# Mutating a minibinder against a Flavobacteriaceae HIT family protein

The most distinctive residue of this site is a phenylalanine at the very end of the target chain, an aromatic ring on a loop beside a helical surface and a stretch of β-strand. The target is a HIT family protein from Flavobacteriaceae, and the sequence shown may be just one domain of it.

Target sequence: MDCILCKIKEQTVPYSGVIAKTKYWTIMVSREQHTLGTLIVFHNTHTVRFSSISKQALLEFQHIQVTFEKALSSLFNPDLFNYLQCGNQVEHLHFHLIPRYKSSRNYHNQEFVDINYGNSVKETHKITSDAFITLLKHSIQCEIHPF

Starting minibinder, 71 residues: MPGELFRDPEAELEARGFEILARIDAYDPKKKKRVLWVKAIDLDDDDDDVRALDVEYDRASGRWLVVEERR

Modelled complex:
């Protein structure tokens, strides 16, 4: 099977944006930063449907939500979070964790604005640089204090 | 558990009668170490027997050092 998420999980294709791994999930910085701090949370085993995961994976997903929402809140103080699961191009089960912002944020001397706040996120097709991904990963890793 | 070195923290906790609720494996840039945080519970005990462990990878021994345990 030629799946990019499986290859990232198995480390046969390295990705500098991987933040953390759990028993059932891998968390990484999204190459498409729809908003500042957009993450991908993907299921470690190649599974297509959210309805097919184990009870244990579902419970662990809730702990991941708590952990990473806290980290993102400490860094950026977003006003809310969106969780988006589609699978239109990559069928391997994953969620975009998308922080939402009423007003701008500054990060490493750049201003970030969530233009569509109040509505569905405006998706970007712009690929974020490896340097920015590494900075964001490092910042989040400094704020992970899960339990 | 603080000060203990584990080859496999999950397997050790399971052998001691705990079920792993969550674990997070990440790099900690402040400590410059690979870290593992584990939340575990004894399902056959009362509901208050939850453990949270901070564990660090020790490169010299190739084992995981338990740094802190919380309830």
């Amino acid at each position: 099977m030629d799946c990019i998420l499986c290859k990232i999980k198995e480390q046969t294709v390295p990705y500098s944006g991987v933040i953390a791994k759990t028993k059932y999930w891998t968390i990484m910085v999204s190459r498409e930063q729809h908003t500042l701090g957009t993450l991908i949370v993907f299921h470690n085993t190649h599974t297509v449907r959210f309805s097919s995961i184990s009870k244990q994976a579902l419970l662990e997903f809730q702990h991941i939500q708590v952990t990473f929402e806290k980290a993102l809140s400490s860094l950026f103080n977003p006003d809310l979070f969106n969780y988006l699961q589609c699978g239109n191009q990559v069928e391997h089960l994953h969620f975009h964790l998308i922080p939402r912002y009423k007003s701008s944020r500054n990060y490493h001397n750049q201003e970030f604005v969530d233009i569509n706040y109040g509505n569905s996120v405006k998706e970007t097709h712009k690929i974020t640089s490896d340097a920015f991904i590494t900075l964001l990963k490092h910042s989040i890793q400094c704020e992970i204090h899960p339990f | 558990m603080p000060g203990e070195l584990f080859r496999d923290p999950e397997a050790e906790l399971e052998a001691r009668g705990f079920e792993i609720l969550a674990r997070i494996d990440a790099y900690d840039p402040k400590k410059k170490k690979r870290v593992l945080w584990v939340k575990a519970i004894d399902l056959d005990d009362d509901d208050d027997d939850v453990r949270a462990l901070d564990v660090e990878y020790d490169r010299a021994s190739g084992r995981w050092l338990v740094v802190e345990e919380r309830r």

All structures and binding effects described here were computed, and none has been checked by experiment.

In the starting model, the binder's second strand ran along the site, with D25 hydrogen-bonded backbone to backbone with target K21. Binder A22, I24, W37 and K39 gathered around the terminal phenylalanine, F147, while R70 hydrogen-bonded to its backbone. Binder R23 lay against target K23, and the loop residues P29 and K30 met the target helix around C142. A script chose the mutations, making each variant from the best design so far.

## D25T

D25T was predicted to bind much more weakly than the starting design. The aspartate had paired with target K21 through its backbone, but the threonine variant could not be placed reliably on the target. Threonine has the same backbone groups and usually suits strands, so that bond does not explain the result. Losing a negative charge near a lysine may have mattered.

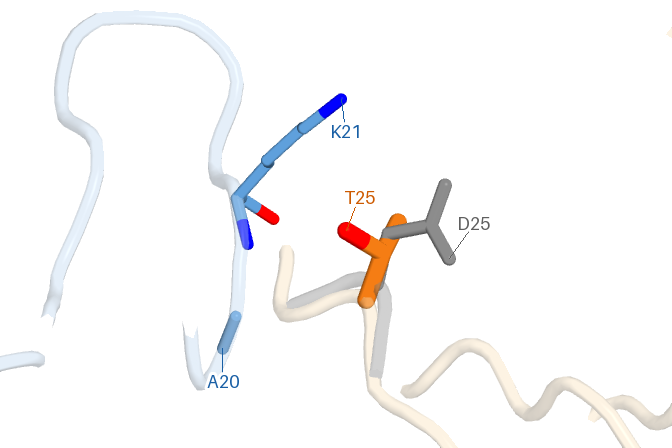
Binder D25T laid onto the earlier pose near target A20 and K21, with the old side chain gray, the new one orange and target residues blue. Throughout, dashed lines are the polar contacts of just the one model drawn; the description keeps to bonds found in a majority of the models.

## Y27S

Y27S came out far behind in the prediction. The tyrosine, on the second strand, had only grazed target I19 and Q141, yet with serine no dependable binding arrangement emerged. Such light contacts offer little explanation for so large a drop.

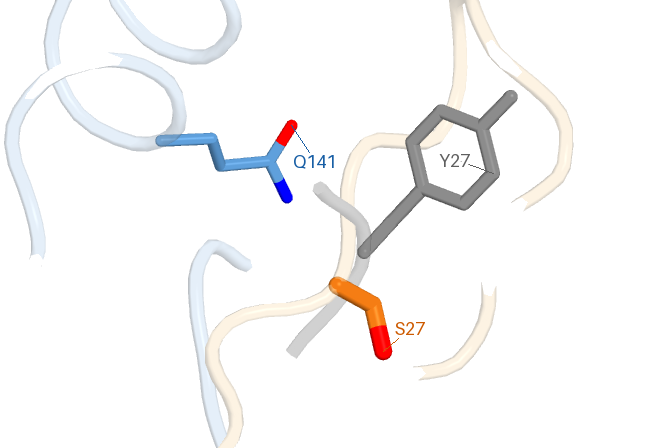
Binder Y27S overlaid on the earlier pose, with target Q141.

## V38A

With V38A, predicted binding was much weaker. V38, on the third strand, had made only a glancing contact with target F147, and the alanine variant's position was uncertain. Valine favors β-structure and sat between the interface residues W37 and K39, so it may have helped hold them in place.

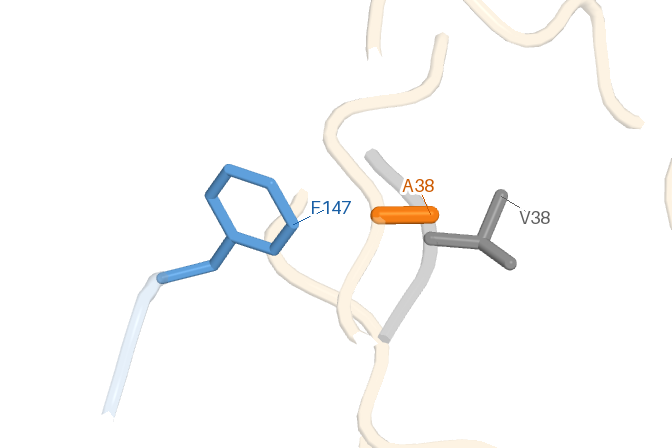
Binder V38A superimposed on the earlier pose beside target F147.

## I24Q

The I24Q variant was predicted to bind far more weakly. Isoleucine had reached from the second strand to target T67, P146 and F147, and glutamine left no convincing model of the complex. A polar amide is probably a poor substitute for hydrocarbon against proline and phenylalanine rings.

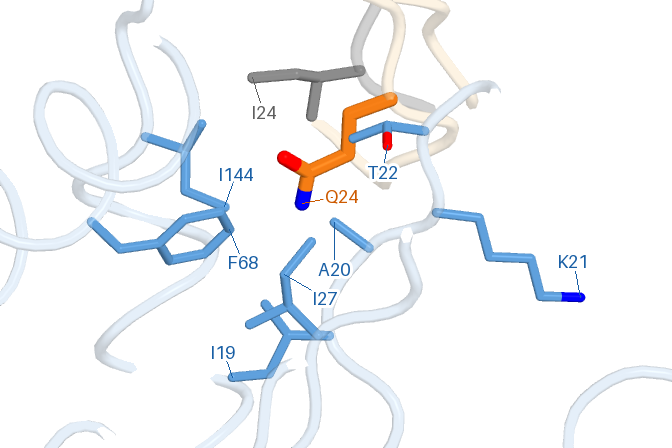
Binder I24Q laid onto the earlier pose among target I19, A20, K21, T22, I27, F68 and I144.

## I24F+P29L

Together, I24F+P29L fell far behind in the prediction. I24 had nestled against target T67, P146 and F147, and the loop residue P29 against H138, Q141 and C142. The double mutant had no trustworthy placement. Phenylalanine could have been too bulky, or leucine could have loosened a loop that proline kept rigid, but the two effects cannot be separated.

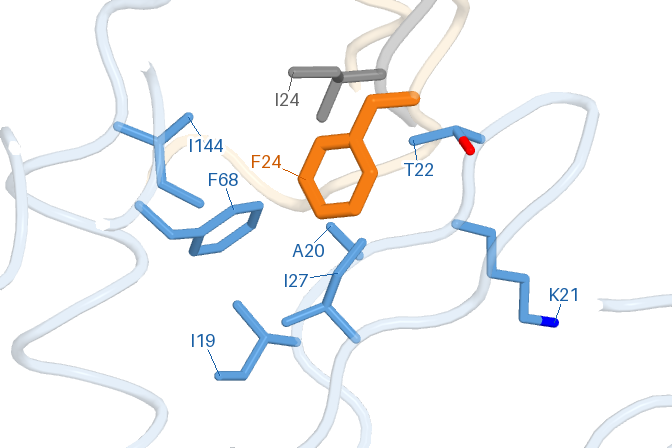
The I24F mutation of the double mutant, on the earlier pose, with target I19, A20, K21, T22, I27, F68 and I144.

## D25E+D44A

D25E+D44A was predicted to bind more tightly and became the best design so far. E25 kept the backbone hydrogen bond to target K21, and binder I24 gained a contact with target T22. Loop position 44 had no lasting target contact as either aspartate or alanine.

Glutamate retains the charge that threonine removed and generally suits a strand better than aspartate, which could have helped. Neither mutation was tested alone, however, so the credit belongs to the pair.

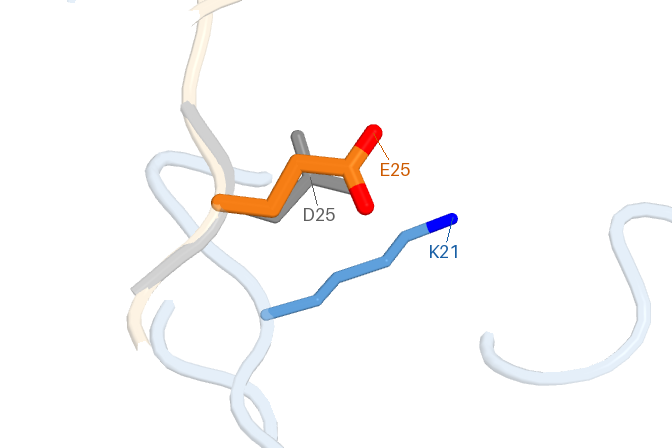
Binder D25E beside target K21.

## E10R

Made on this new background, E10R came out far behind in the prediction. E10, in the binder's first helix, had formed a salt bridge with target K23. With arginine there, the binder found no reliable position. The charge reversal probably turned an attraction to that lysine into repulsion.

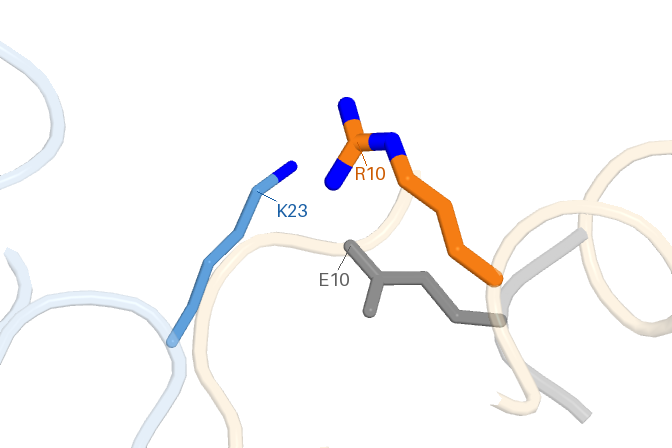
Binder E10R overlaid on the earlier pose near target K23.

## Y27S on the D25E+D44A background

This time Y27S left predicted binding about the same, and it was not kept. Serine brushed target I19 and Q141, as tyrosine had. The ring therefore seemed dispensable here, although the same mutation had fared badly in the starting design. An outcome on one background need not transfer to another.

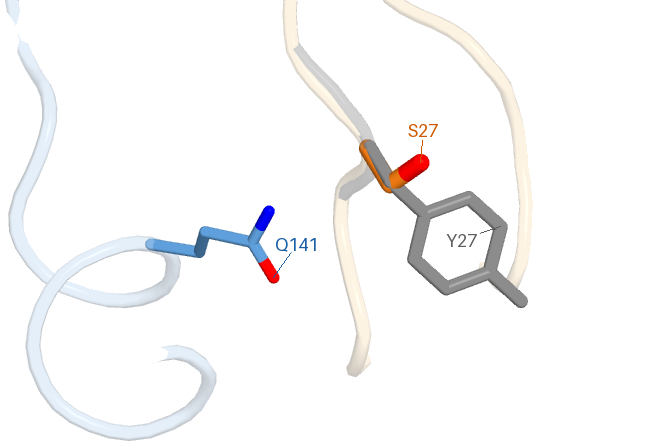
Binder Y27S next to target Q141.

## I24H

I24H was predicted to bind much more weakly. The isoleucine now touched target T22 as well as T67, P146 and F147, whereas the histidine variant yielded no credible complex. Histidine is flat and polar, and it probably matched this largely nonpolar spot poorly in both shape and chemistry.

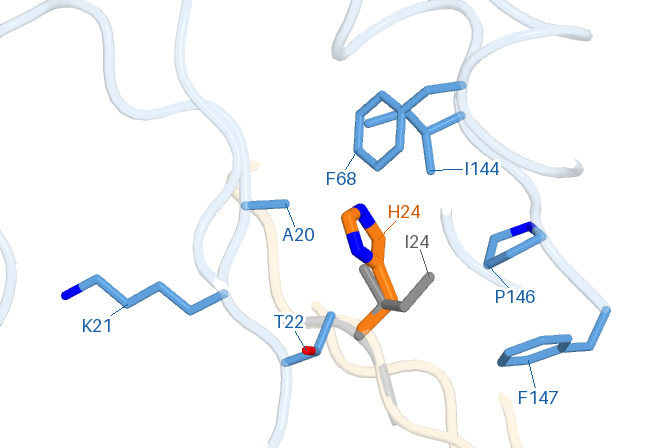
Binder I24H laid onto the earlier pose among target A20, K21, T22, F68, I144, P146 and F147.

## A22G

A22G caused a large fall in predicted binding. The alanine, on the second strand, had rested against target H63 and F147, and with glycine the placement became unreliable. Removing the methyl group may have left a gap beside those rings, and glycine's flexibility may also have loosened the strand.

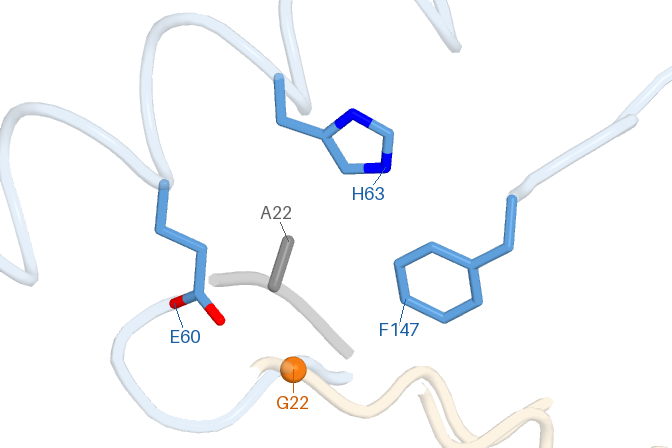
Binder A22G superimposed on the earlier pose, with target E60, H63 and F147.

## D28S

D28S came out ahead in the prediction and was carried forward with D25E+D44A. Neither aspartate nor serine at this second-strand position held a steady contact with the target. Nearby, binder K30 regained the hydrogen bond to the backbone of target C142 seen in the starting model. Serine may have helped indirectly, by letting the adjoining loop settle against the target helix.

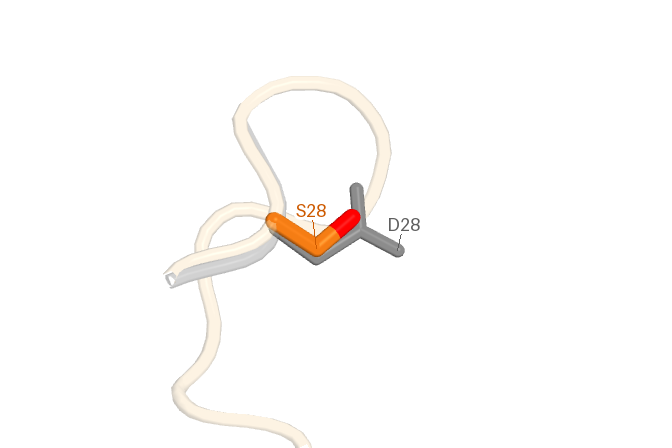
Binder D28S, with no target residue close enough to be drawn.

## W37E

Predicted binding dropped sharply with W37E. The third-strand tryptophan had covered target I144, P146 and F147, while glutamate only skimmed T67 and H145. The whole binder shifted: A22 lost F147, and I24 lost both P146 and F147.

New contacts formed, from binder L21 to target L59 and H63 and from binder K31 to F147, but they did not compensate. The broad indole ring probably anchored the binder on this hydrophobic tail in a way a small, charged side chain could not.

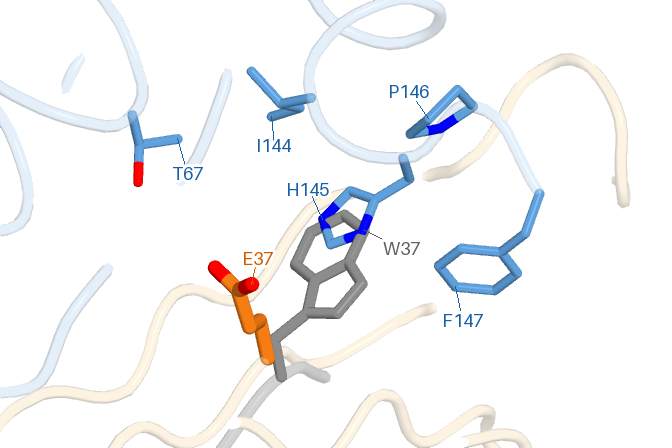
Binder W37E with target T67, I144, H145, P146 and F147.

## I24V

The I24V variant was predicted to bind much more weakly. Valine still met target T22, P146 and F147 but no longer reached T67. Binder A52 also lost its contact with F147, and R70 lost its hydrogen bond to that residue's backbone.

Valine is just one carbon smaller than isoleucine. Taken with the glutamine and histidine results, this suggests that position 24 needed a close fit as well as hydrophobicity.

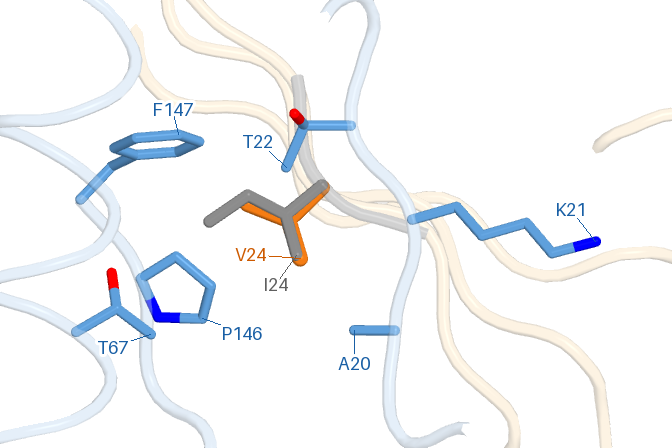
Binder I24V among target A20, K21, T22, T67, P146 and F147.

## V38K

V38K finished far behind in the prediction. Valine had been at the fringe of target F147, and the lysine variant gave no dependable pose. With both a smaller residue and a long, charged one faring badly, a role in supporting the binder's own sheet seems plausible, although the target contacts cannot establish it.

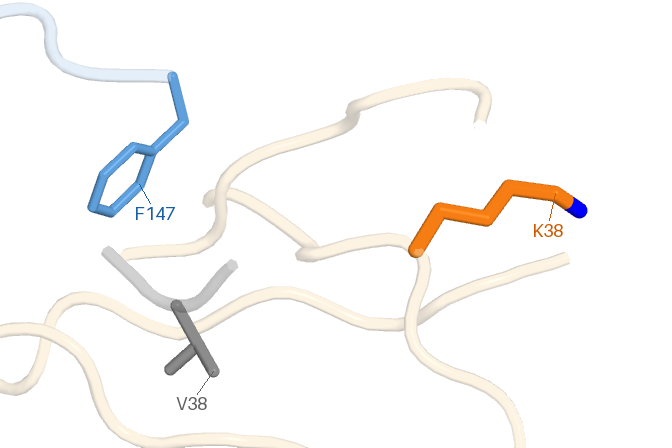
Binder V38K overlaid on the earlier pose beside target F147.

## A26F

A26F came out roughly level in the prediction and was not adopted. Alanine, on the second strand, had touched target A20, and phenylalanine extended that contact to Q141 and I144. Binder R23 picked up target T22, while I24 gained A20 and F68 but lost T67 and P146. The ring apparently found room, but what it added may have been offset by the rearrangement around I24.

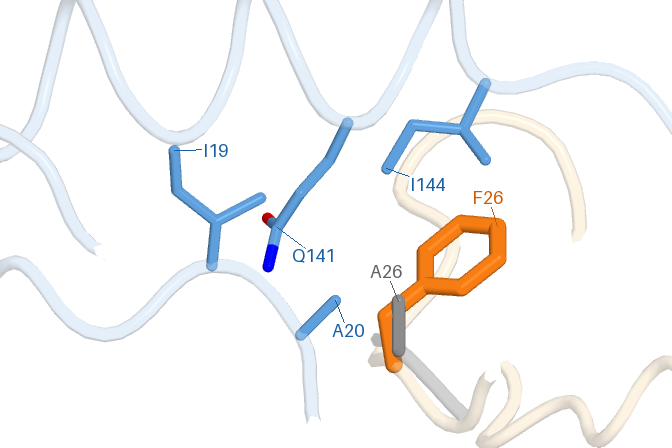
Binder A26F with target I19, A20, Q141 and I144.

## R23I

With R23I, the binder was predicted to bind far more weakly. Arginine had lain against target K23, whereas isoleucine made only faint contact with K21, T22, K23 and E60. Its strand neighbors suffered too, as A22 lost F147 and I24 lost P146 and F147. A long, flexible side chain with a polar tip probably suited this charged surface better than a short, branched one.

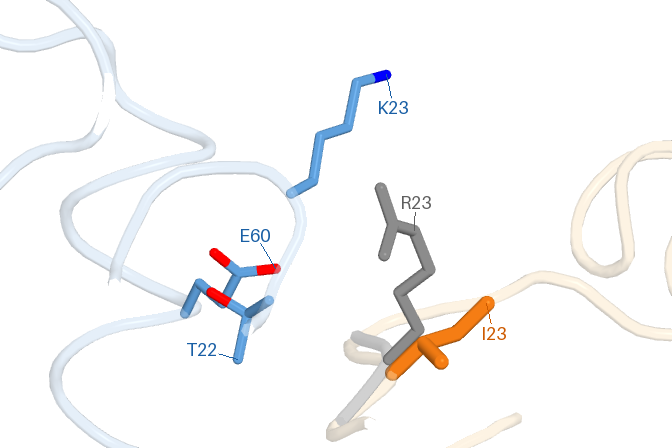
Binder R23I near target T22, K23 and E60.

## V50E

V50E was predicted to bind more tightly and joined the mutations carried forward. Position 50, on the fourth strand, made no persistent target contact before or after, so the contacts do not explain the gain. An effect on the binder's own structure or overall charge is possible.

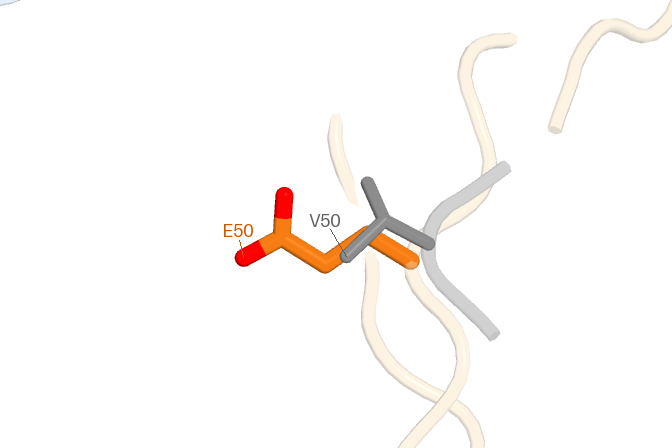
Binder V50E, with no target residue near enough to show.

## R23V

R23V came out well behind in the prediction, by a large margin. In the best design so far, R23 lay against target K23 and made a backbone hydrogen bond to E60. Valine only grazed K21, T22, K23 and E60, while binder I24 lost P146 and R70 lost its bond to F147. As with isoleucine, a β-branched residue here seemed to unsettle the hold on the target's tail.

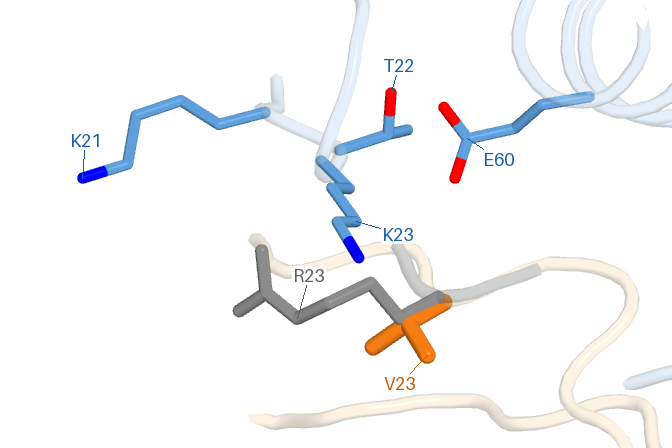
Binder R23V with target K21, T22, K23 and E60.

## The resulting design

The best design overall carried D25E+D28S+D44A+V50E. It was predicted to bind much more tightly than the starting design, and its interface was modeled with confidence.

Final sequence: MPGELFRDPEAELEARGFEILARIEAYSPKKKKRVLWVKAIDLADDDDDERALDVEYDRASGRWLVVEERR

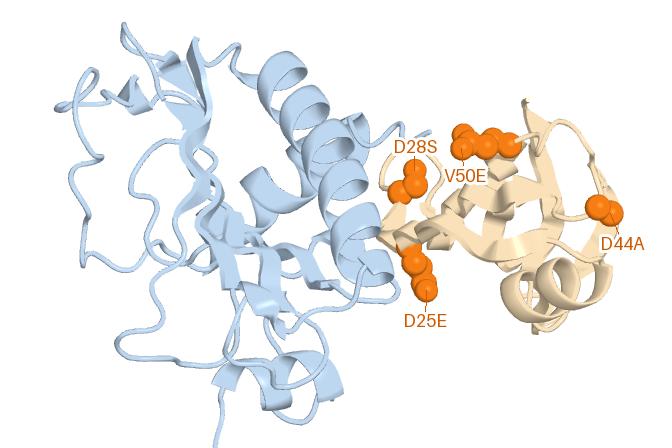
The whole final complex, with the target pale blue, the binder pale orange and side chains that differ from the start as orange spheres.

## What this target wants from a binder

The predictions favor a close hydrophobic fit around the target's I144, P146 and F147. That means a broad aromatic side chain at binder position 37, isoleucine at 24 and alanine's methyl group at 22. K39 and R70 also met F147, and P29 and K30 met the helix around C142, but none of these was tested alone.

Along the target strand, the models favor backbone pairing with K21 from an acidic residue at binder position 25, and a long, polar arginine at 23. They also favor keeping an acidic residue at 10, near target K23, and valine at 38.

The changes to avoid, going by the predictions, are polar or smaller residues at 24, glutamate at 37, glycine at 22, alanine or lysine at 38, β-branched residues at 23 or 25, and a positive charge at 10. Extra bulk at 26 brought no net benefit. The predicted gains came with the main contact side chains left intact, through a conservative change at 25 and mutations at positions with no steady target contact.